# Changing a nanobody's interface with a Paenibacillus DUF1433 protein

The target was a DUF1433 domain-containing protein from Paenibacillus.

Target sequence: MKESEKQTYFKEAEAEAVTYLKNKYELDVVITNKELLPEMALDSIAMEGHVVEHEEQEFTISYDYEDKKIRNFGMSPAIKEAIIAKGYDPFNK

Starting nanobody, numbered sequentially rather than by an antibody scheme: EVQLLESGGGEVQPGGSLRLSCAASGSTDFGLPTSWYRQAPGKQREWVSTIYNLDDTFYAESVKGRFTISRDNAKNTLYLQMSSLRAEDTAVYYCARLIYDFGKGGRLRYYWGQGTLVTVKP

Modelled complex:
């Protein structure tokens, strides 16, 4: 993959992750790191982040840039509790 | 600290079946993909299968239709159901999990088990 393609996919992945979490859980988030997973992880960009102004409410999320789909959402205890406190079920896909 | 332990390996005849398990201990429910890999003697480790925590599953072409990956989140355990086993499936099988250590400075890290040997007899 060319570096310019990678950066384009990184921008796409961040936008999709932010939109996904806003739509699903009403969370405003900061993405703090993006990493292209090894090819054996099936064309995924892994991202790390937290809720705006709540750095302890950490999460991970991955985006498949071929299928245009969020594939993982990992939750720290703090963000899981915040989701539950908003009235959402963090285990509902 | 996260620790992964594989089990369920052994000897089996061609066409037979085995179920591998990978139990995780420590704080491991921060899901990024979990995977099975295998390494035959003298060969490079190769990817076998991946399951994402939103339940999409993927397989190497060589095992499609014969192997099924699954997990039980309540038990923090990853499974690989293997059927129609062939001699070329002989390998040490490893589970791997890409995990973010929350509260530790924010770095994704692969955790690997020690492996379980599967031998398919000629």
């Amino acid at each position: 993959m060319k570096e310019s393609e990678k950066q384009t996919y990184f921008k796409e992945a961040e936008a999709e992750a932010v939109t996904y979490l806003k739509n699903k859980y009403e969370l405003d988030v900061v993405i703090t790191n993006k990493e292209l997973l090894p090819e054996m992880a099936l064309d995924s960009i892994a991202m790390e982040g937290h809720v705006v102004e709540h750095e302890e409410q950490e999460f991970t999320i991955s985006y498949d840039y071929e299928d245009k789909k969020i594939r993982n959402f990992g939750m720290s205890p703090a963000i899981k509790e915040a989701i539950i406190a908003k009235g959402y079920d963090p285990f509902n896909k | 600290e996260v620790q992964l332990l594989e089990s369920g390996g052994g000897e089996v005849q061609p066409g037979g079946s085995l179920r591998l398990s990978c139990a995780a201990s420590g704080s491991t429910d921060f899901g990024l993909p979990t995977s099975w890999y295998r390494q035959a003697p003298g060969k490079q480790r190769e990817w076998v299968s991946t399951i994402y925590n939103l339940d999409d599953t993927f397989y190497a072409e060589s095992v499609k239709g014969r192997f099924t990956i699954s997990r039980d989140n309540a038990k923090n355990t990853l499974y690989l159901q293997m059927s129609s086993l062939r001699a070329e499936d002989t390998a040490v099988y490893y589970c791997a999990r890409l995990i973010y250590d929350f509260g530790k400075g924010g770095r994704l890290r692969y955790y690997w088990g020690q492996g379980t040997l599967v031998t398919v007899k000629p």

All structures and outcomes were computed, not measured, with each effect coming from a comparison of predicted interfaces.

## Mutant 1

The binder's Pro33 went to Phe in CDR1 and Asn53 to Ser in CDR2. Pro33 had only grazed target Leu37 and Asn72, while Asn53 had hydrogen-bonded to target Asn72 and the Phe73 backbone.

The pair was predicted to stabilize the complex and became the running best. Phe33 packed against target Ala41, and Ser53 kept the old bonds while adding another to Asn72. Either gain could have been responsible.

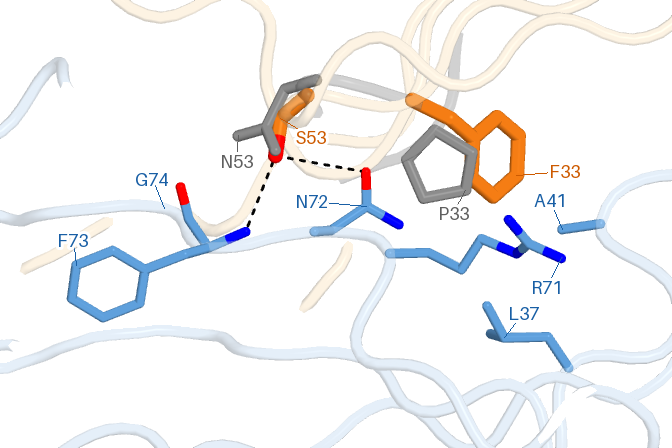
Asn53 to Ser and Pro33 to Phe, with old side chains gray, new ones orange, and target residues including Ala41, Asn72 and Phe73 blue. Only one of the repeated predictions is pictured each time, with dashes for its possible hydrogen bonds; the discussion ignores those that don't recur across predictions.

## Mutant 2

This mutant combined Tyr52 to Gln, Asp55 to Tyr, Tyr100 to Asp and Phe102 to Tyr. In CDR2, Tyr52 had rested on target Arg71 and Asn72, and Asp55 had paired with Lys93. In CDR3, Tyr100 had covered target Glu48 and Thr60, and Phe102 had spanned Glu58, Phe59 and Gly74 through Ser76.

It ranked far worse, and no reliable binding pose emerged. One plausible cause was an aspartate replacing a ring beside the target's negative Glu48.

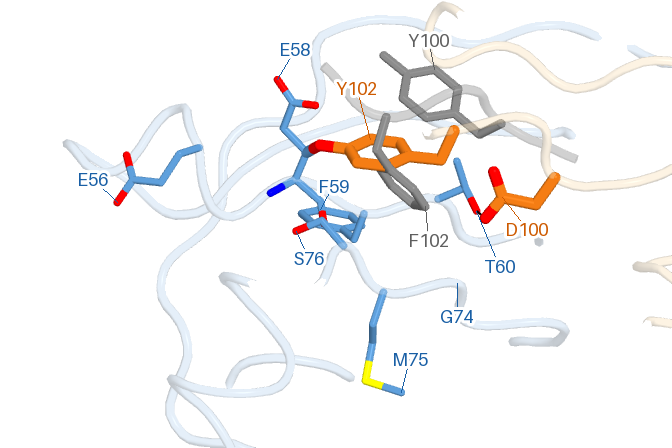
Phe102 to Tyr and Tyr100 to Asp, with target Glu58, Phe59, Thr60 and Met75.

## Mutant 3

Ser53 to Met replaced the CDR2 serine bonded to target Asn72 and the Phe73 backbone.

The change was predicted to be neutral and was not kept. Met53 retained its backbone bond to target Asn72 and lay along Asn72, Phe73 and Gly74, so added packing may have offset the lost hydrogen bonds.

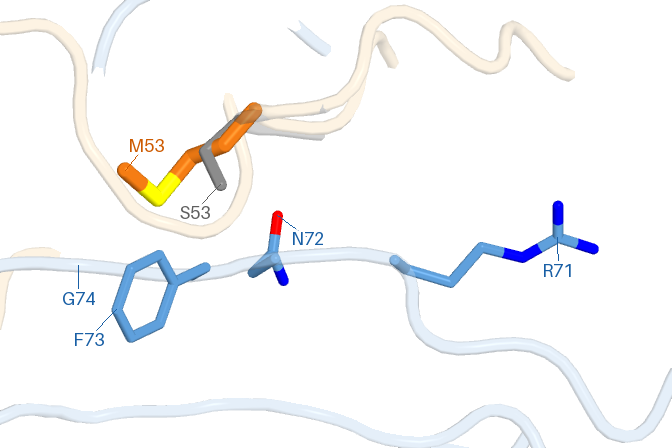
Ser53 to Met beside target Asn72, Phe73 and Gly74.

## Mutant 4

Asp55 to Lys altered the salt-bridge partner of target Lys93, and Tyr100 to Asn altered the residue covering target Glu48 and Thr60.

Predicted affinity was far lower, and the binder could not be placed with confidence. Repulsion from Lys93, loss of the ring, or both may have been to blame.

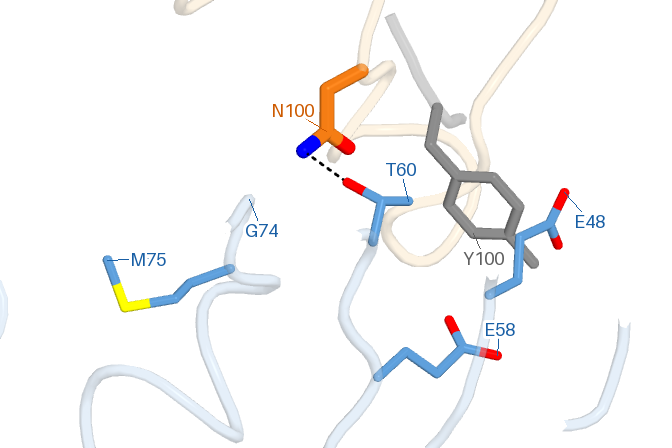
Tyr100 to Asn, with target Glu48, Glu58 and Thr60.

## Mutant 5

The changes were Asp56 to Ile and Phe58 to Gly, both in CDR2. Asp56 had formed salt bridges with target Lys69 and Arg71, and Phe58 had leaned on that arginine.

Together they were predicted to destabilize the complex. Ile56 still touched target Arg71, Gly58 made no lasting contact, and framework Tyr37 gained a bond to the target's Met40 backbone. Losing the charge pairing seemed the likeliest cost.

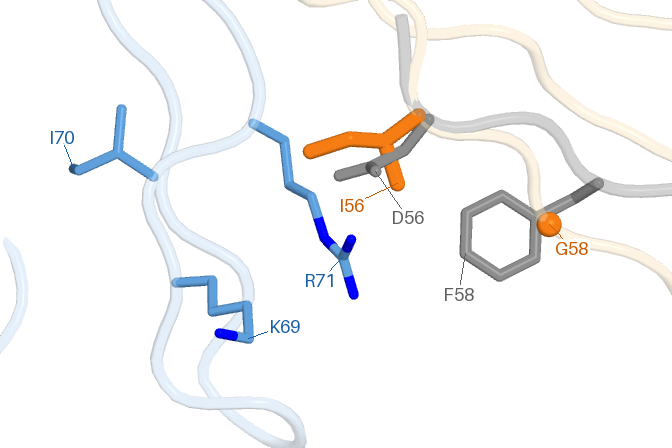
Asp56 to Ile and Phe58 to Gly near target Lys69, Ile70 and Arg71.

## Mutant 6

Here Phe33 went to Tyr, Tyr100 to Asn, Phe102 to His and Gly103 to Lys. Phe33 had touched target Ala41, the CDR3 rings had covered the strands around target Thr60 and Met75, and the Gly103 backbone had bonded to target Glu58.

This ranked worse than the running best. Tyr33 met target Leu37 and Leu42, and Asn100 still reached Glu48 and Thr60. His102 held only target Glu58, and Lys103 lost the backbone bond. Reduced CDR3 contact probably outweighed new packing by binder Phe30 and Leu32.

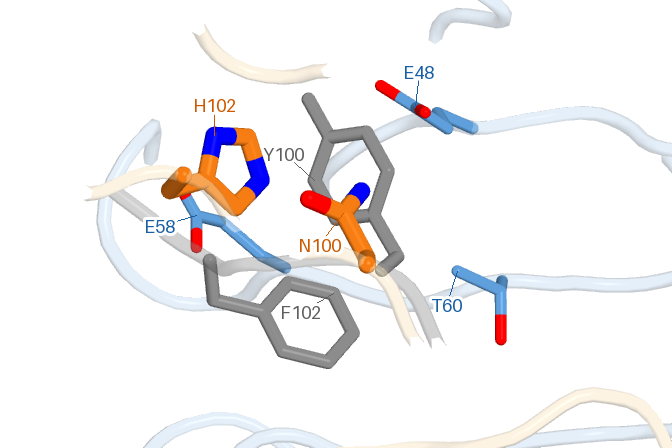
Phe102 to His and Tyr100 to Asn near target Glu48, Glu58 and Thr60, with the old binder laid onto the new pose.

## Mutant 7

Phe58 to Ala, on its own, trimmed the CDR2 side chain that lay against target Arg71.

Predicted affinity was higher, and Ala58 was carried forward. It had no persistent target contact, although binder Phe33 now reached target Asn72. The binder may have settled differently without the ring, but the contacts offered no clear explanation.

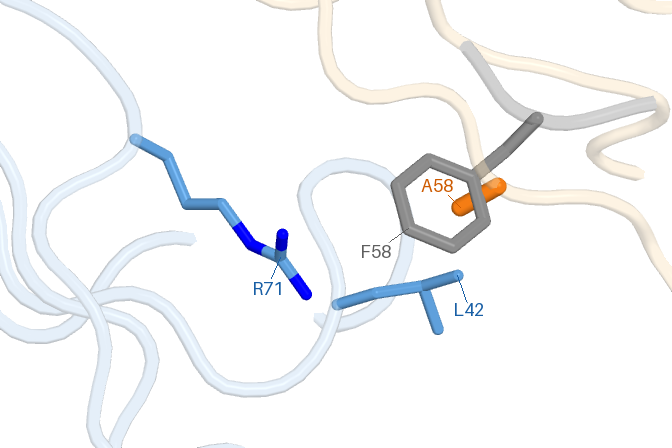
Phe58 to Ala, with target Leu42 and Arg71.

## Mutant 8

Leu32 to Pro came with Ala58 to Phe, Leu108 to Arg and Arg109 to Ser. Leu32 in CDR1 had packed against target Thr60 and Asn72, and Leu108 in CDR3 had brushed Glu35, Leu37 and Ala46. The other two had no regular partner.

The set was predicted to be strongly deleterious, even though Arg108 formed salt bridges with target Glu35 and Glu48 and Phe58 returned to Arg71. Pro32 held target Asn72 but lost Thr60, and binder Phe33 lost Asn72, suggesting that proline disturbed CDR1.

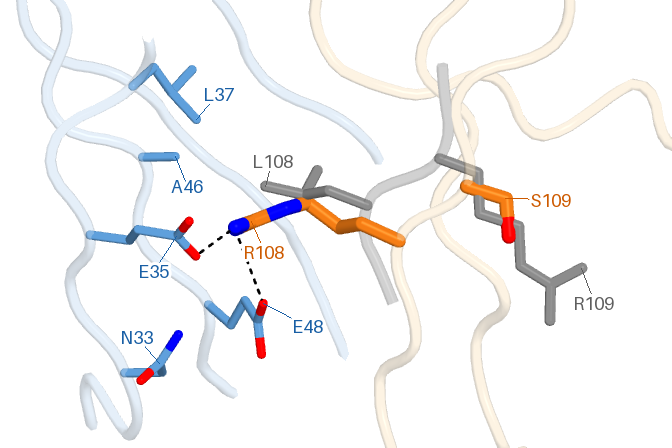
Leu108 to Arg and Arg109 to Ser near target Glu35, Leu37 and Glu48.

## Mutant 9

Phe33 to Tyr was paired with Asp55 to Gly. Phe33 had contacted target Leu37 and Asn72, and Asp55 had bridged to target Lys93.

Predicted affinity was about the same, so the running best stayed. Tyr33 added packing against target Met40 and Ser44 and a hydrogen bond to Ser62, while Gly55 lost contact. These effects may have cancelled, or both may have been small.

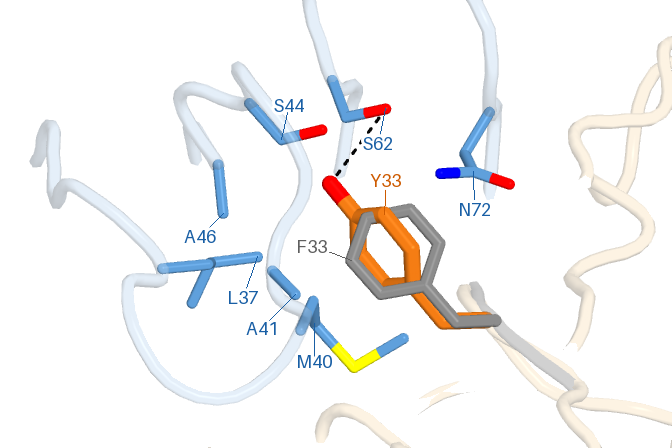
Phe33 to Tyr among target Leu37, Met40, Ser44, Ser62 and Asn72.

## Mutant 10

The changes were Phe33 to Ile, Thr34 to Met, Ala58 to Phe and Asp101 to Val. Of these, only Phe33 had consistently touched the target, at Leu37 and Asn72.

The mutant ranked level with the running best and was set aside. Ile33 made only glancing contacts, Phe58 met target Arg71, Met34 and Val101 stayed clear, and binder Phe102 lost target Thr60. The contacts did not explain why the losses were tolerated.

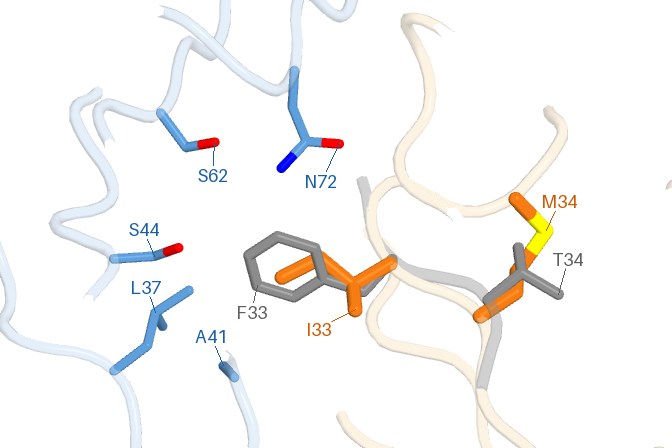
Phe33 to Ile and Thr34 to Met, with target Leu37, Ala41 and Asn72.

## Mutant 11

Leu32 went to Ile and Tyr52 to His. Both had flanked target Asn72, with Leu32 also on target Thr60 and Tyr52 on target Arg71.

The pair was predicted to be deleterious. Yet both residues kept their partners, and Ile32 added a backbone bond to Asn72. The contacts left this unexplained, though a smaller ring or different branching might have fitted less snugly.

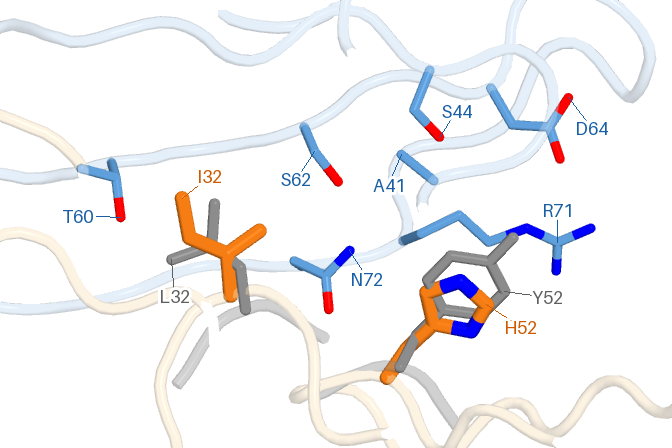
Tyr52 to His and Leu32 to Ile near target Thr60, Arg71 and Asn72.

## Mutant 12

Lys104 to Arg changed a CDR3 residue with no stable hold on the target.

The swap was predicted to be neutral and was not retained. Arg104 also stayed out of contact, so keeping the same charge there presumably altered little.

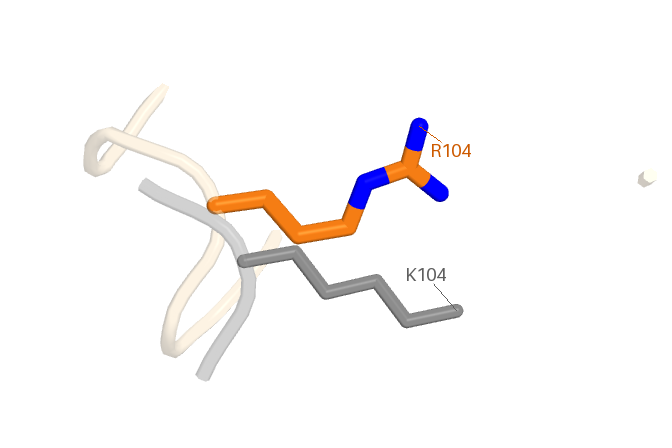
Lys104 to Arg, with no target residue close enough to draw.

## Mutant 13

This mutant carried Tyr52 to Trp, Asp56 to Gln, Tyr100 to Gln and Leu108 to Phe. The CDR2 pair had engaged target Lys69, Arg71 and Asn72. Tyr100 had covered target Thr60 and bonded to Glu48, while Leu108 had skimmed the patch around target Leu37.

It was predicted to destabilize the complex greatly, leaving no trustworthy pose. Crowding at 52, the lost charge at 56 and the lost ring at 100 were all possible causes.

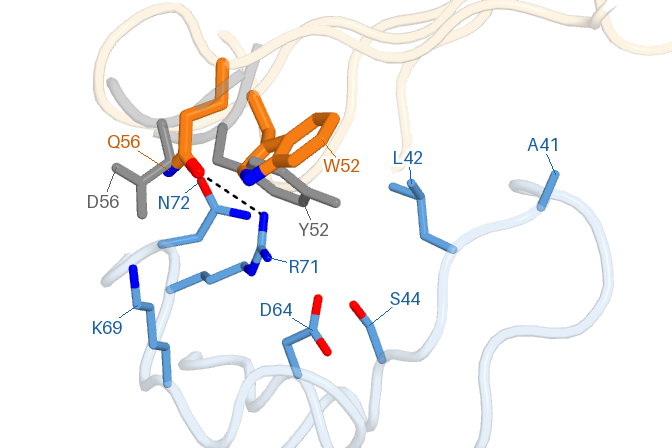
Tyr52 to Trp and Asp56 to Gln, with target Lys69, Arg71 and Asn72.

## Mutant 14

All changes fell in CDR3: Tyr100 to Phe, Asp101 to Tyr, Leu108 to Phe and Tyr110 to Asn. Tyr100 had engaged target Glu48 and Thr60, and Asp101 had no steady partner. Leu108 had grazed target Glu35, Leu37 and Ala46, and Tyr110 had rested on Met40.

The combination was predicted to be beneficial and became the running best. Phe100 kept the packing without the hydrogen bond, Tyr101 stayed clear, and Asn110 still touched target Met40. Phe108 settled onto target Leu37 and Ala46, and binder Leu54 gained target Phe73. Fuller hydrophobic packing at 108 was a plausible reason, although no change was isolated.

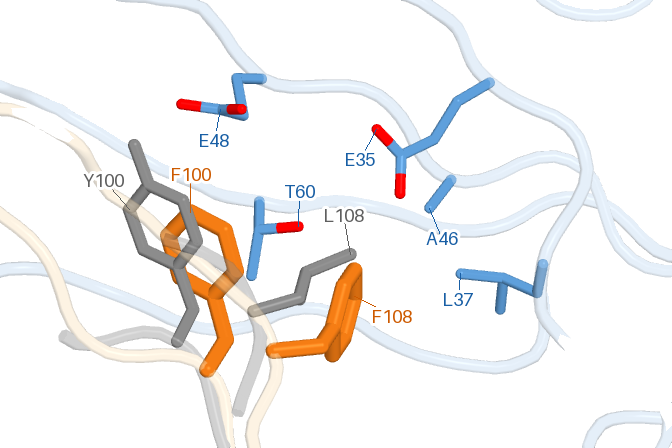
Tyr100 to Phe and Leu108 to Phe beside target Leu37, Ala46, Glu48 and Thr60.

## Mutant 15

Ser35 went to Val, Tyr52 to Asp, Phe102 to Asn and Phe108 to Lys. Ser35 in CDR1 had lightly touched target Met40. The rings had covered target Arg71 and Asn72, the patch around Phe59 and Met75, and Leu37 and Ala46, respectively.

Predicted affinity was much lower, and the binding pose was uncertain. Trading rings for polar side chains probably removed too much packing.

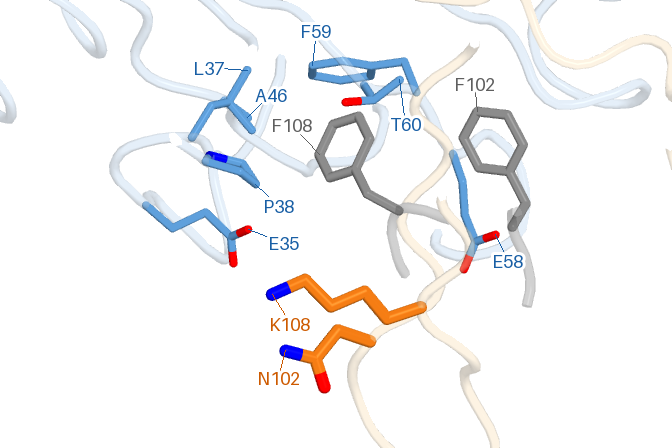
Phe102 to Asn and Phe108 to Lys, laid onto the earlier design's pose, with target Leu37, Ala46, Glu58 and Phe59.

## Mutant 16

Leu32 to Trp joined Leu98 to Ile, Phe102 to Met and Gly103 to Asn. Leu32 had held target Thr60 and Asn72, while Leu98 in CDR3 had no lasting contact. Phe102 had spanned target Glu58, Phe59 and Gly74 through Ser76, and Gly103 had bonded to Glu58.

The result ranked worse. Trp32 added target Ala46, Ile61 and Ser62, and Ile98 reached Met40. However, Met102 gave up target Gly74 through Ser76 for Thr60, Asn103 lost the backbone bond, and binder Asp56 lost target Lys69. Those losses apparently outweighed the new packing.

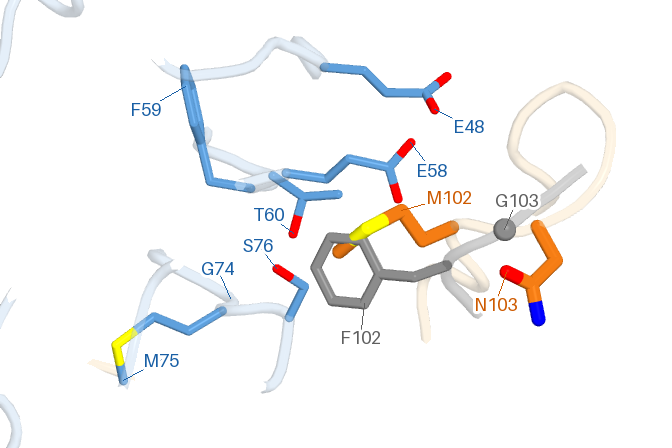
Phe102 to Met and Gly103 to Asn near target Glu58, Phe59, Thr60 and Met75.

## Mutant 17

The changes were Asp55 to Trp, Asp56 to Gln, Phe100 to Thr and Asn110 to Tyr. On the target, Asp55 had touched Lys93, Asp56 had paired with Lys69 and Arg71, Phe100 had covered Glu48 and Thr60, and Asn110 had met Met40.

This set ranked far worse. Trp55 and Tyr110 kept the same partners, but Gln56 traded salt bridges for hydrogen bonds to target Arg71 and the Ile70 backbone, and Thr100 reached only Thr60. Binder Phe33 and Phe108 also switched partners. The lost charge at 56 and ring at 100 were the likely costs.

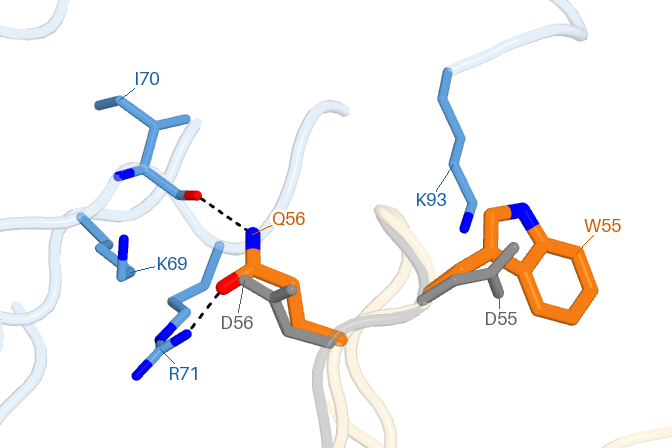
Asp56 to Gln and Asp55 to Trp, with target Lys69, Ile70, Arg71 and Lys93.

## The final design and what the predictions favored

The overall best was mutant 14, which ranked far better than the start and had a confidently predicted interface. It carried Pro33 to Phe, Asn53 to Ser, Phe58 to Ala, Tyr100 to Phe, Asp101 to Tyr, Leu108 to Phe and Tyr110 to Asn.

Final sequence: EVQLLESGGGEVQPGGSLRLSCAASGSTDFGLFTSWYRQAPGKQREWVSTIYSLDDTAYAESVKGRFTISRDNAKNTLYLQMSSLRAEDTAVYYCARLIFYFGKGGRFRNYWGQGTLVTVKP

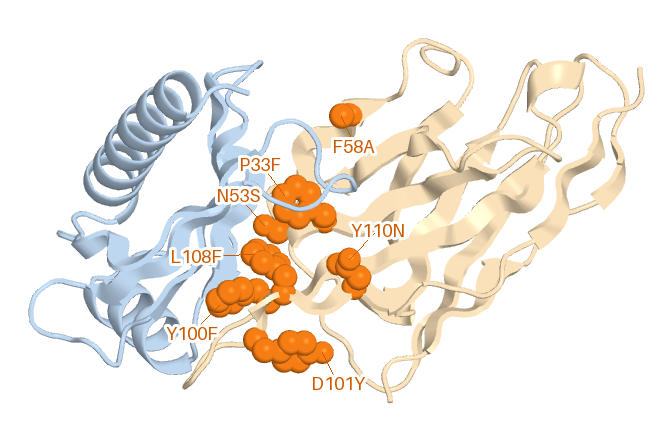
The final complex, with the target pale blue, the binder pale orange and side chains that differ from the start as orange spheres.

In CDR2, the predictions favored a close match to the target strand from Lys69 to Phe73: Tyr52 for packing, Ser53 for hydrogen bonds (Met was tolerated), Leu54 for backbone pairing, and a negative Asp56 facing target Lys69 and Arg71. Ala was preferred to Phe at 58, the only gain traced to a single change.

In CDR3, they favored aromatic packing: Phe or Tyr at 100 over target Glu48 and Thr60, Phe102 across target Phe59 and Met75, and probably Phe108 on target Leu37 and Ala46. Gly103 supplied a backbone bond to target Glu58. In CDR1, they favored Leu32 against target Thr60 and Asn72, while 33 accepted Phe, Tyr or Ile in the combinations tried.

The predictions argued against polar, nonaromatic residues at binder position 100, removing the charge at 56, and replacing Leu32, Tyr52, Phe102 or Gly103. Each warning came from combined changes, so individual blame remained an inference.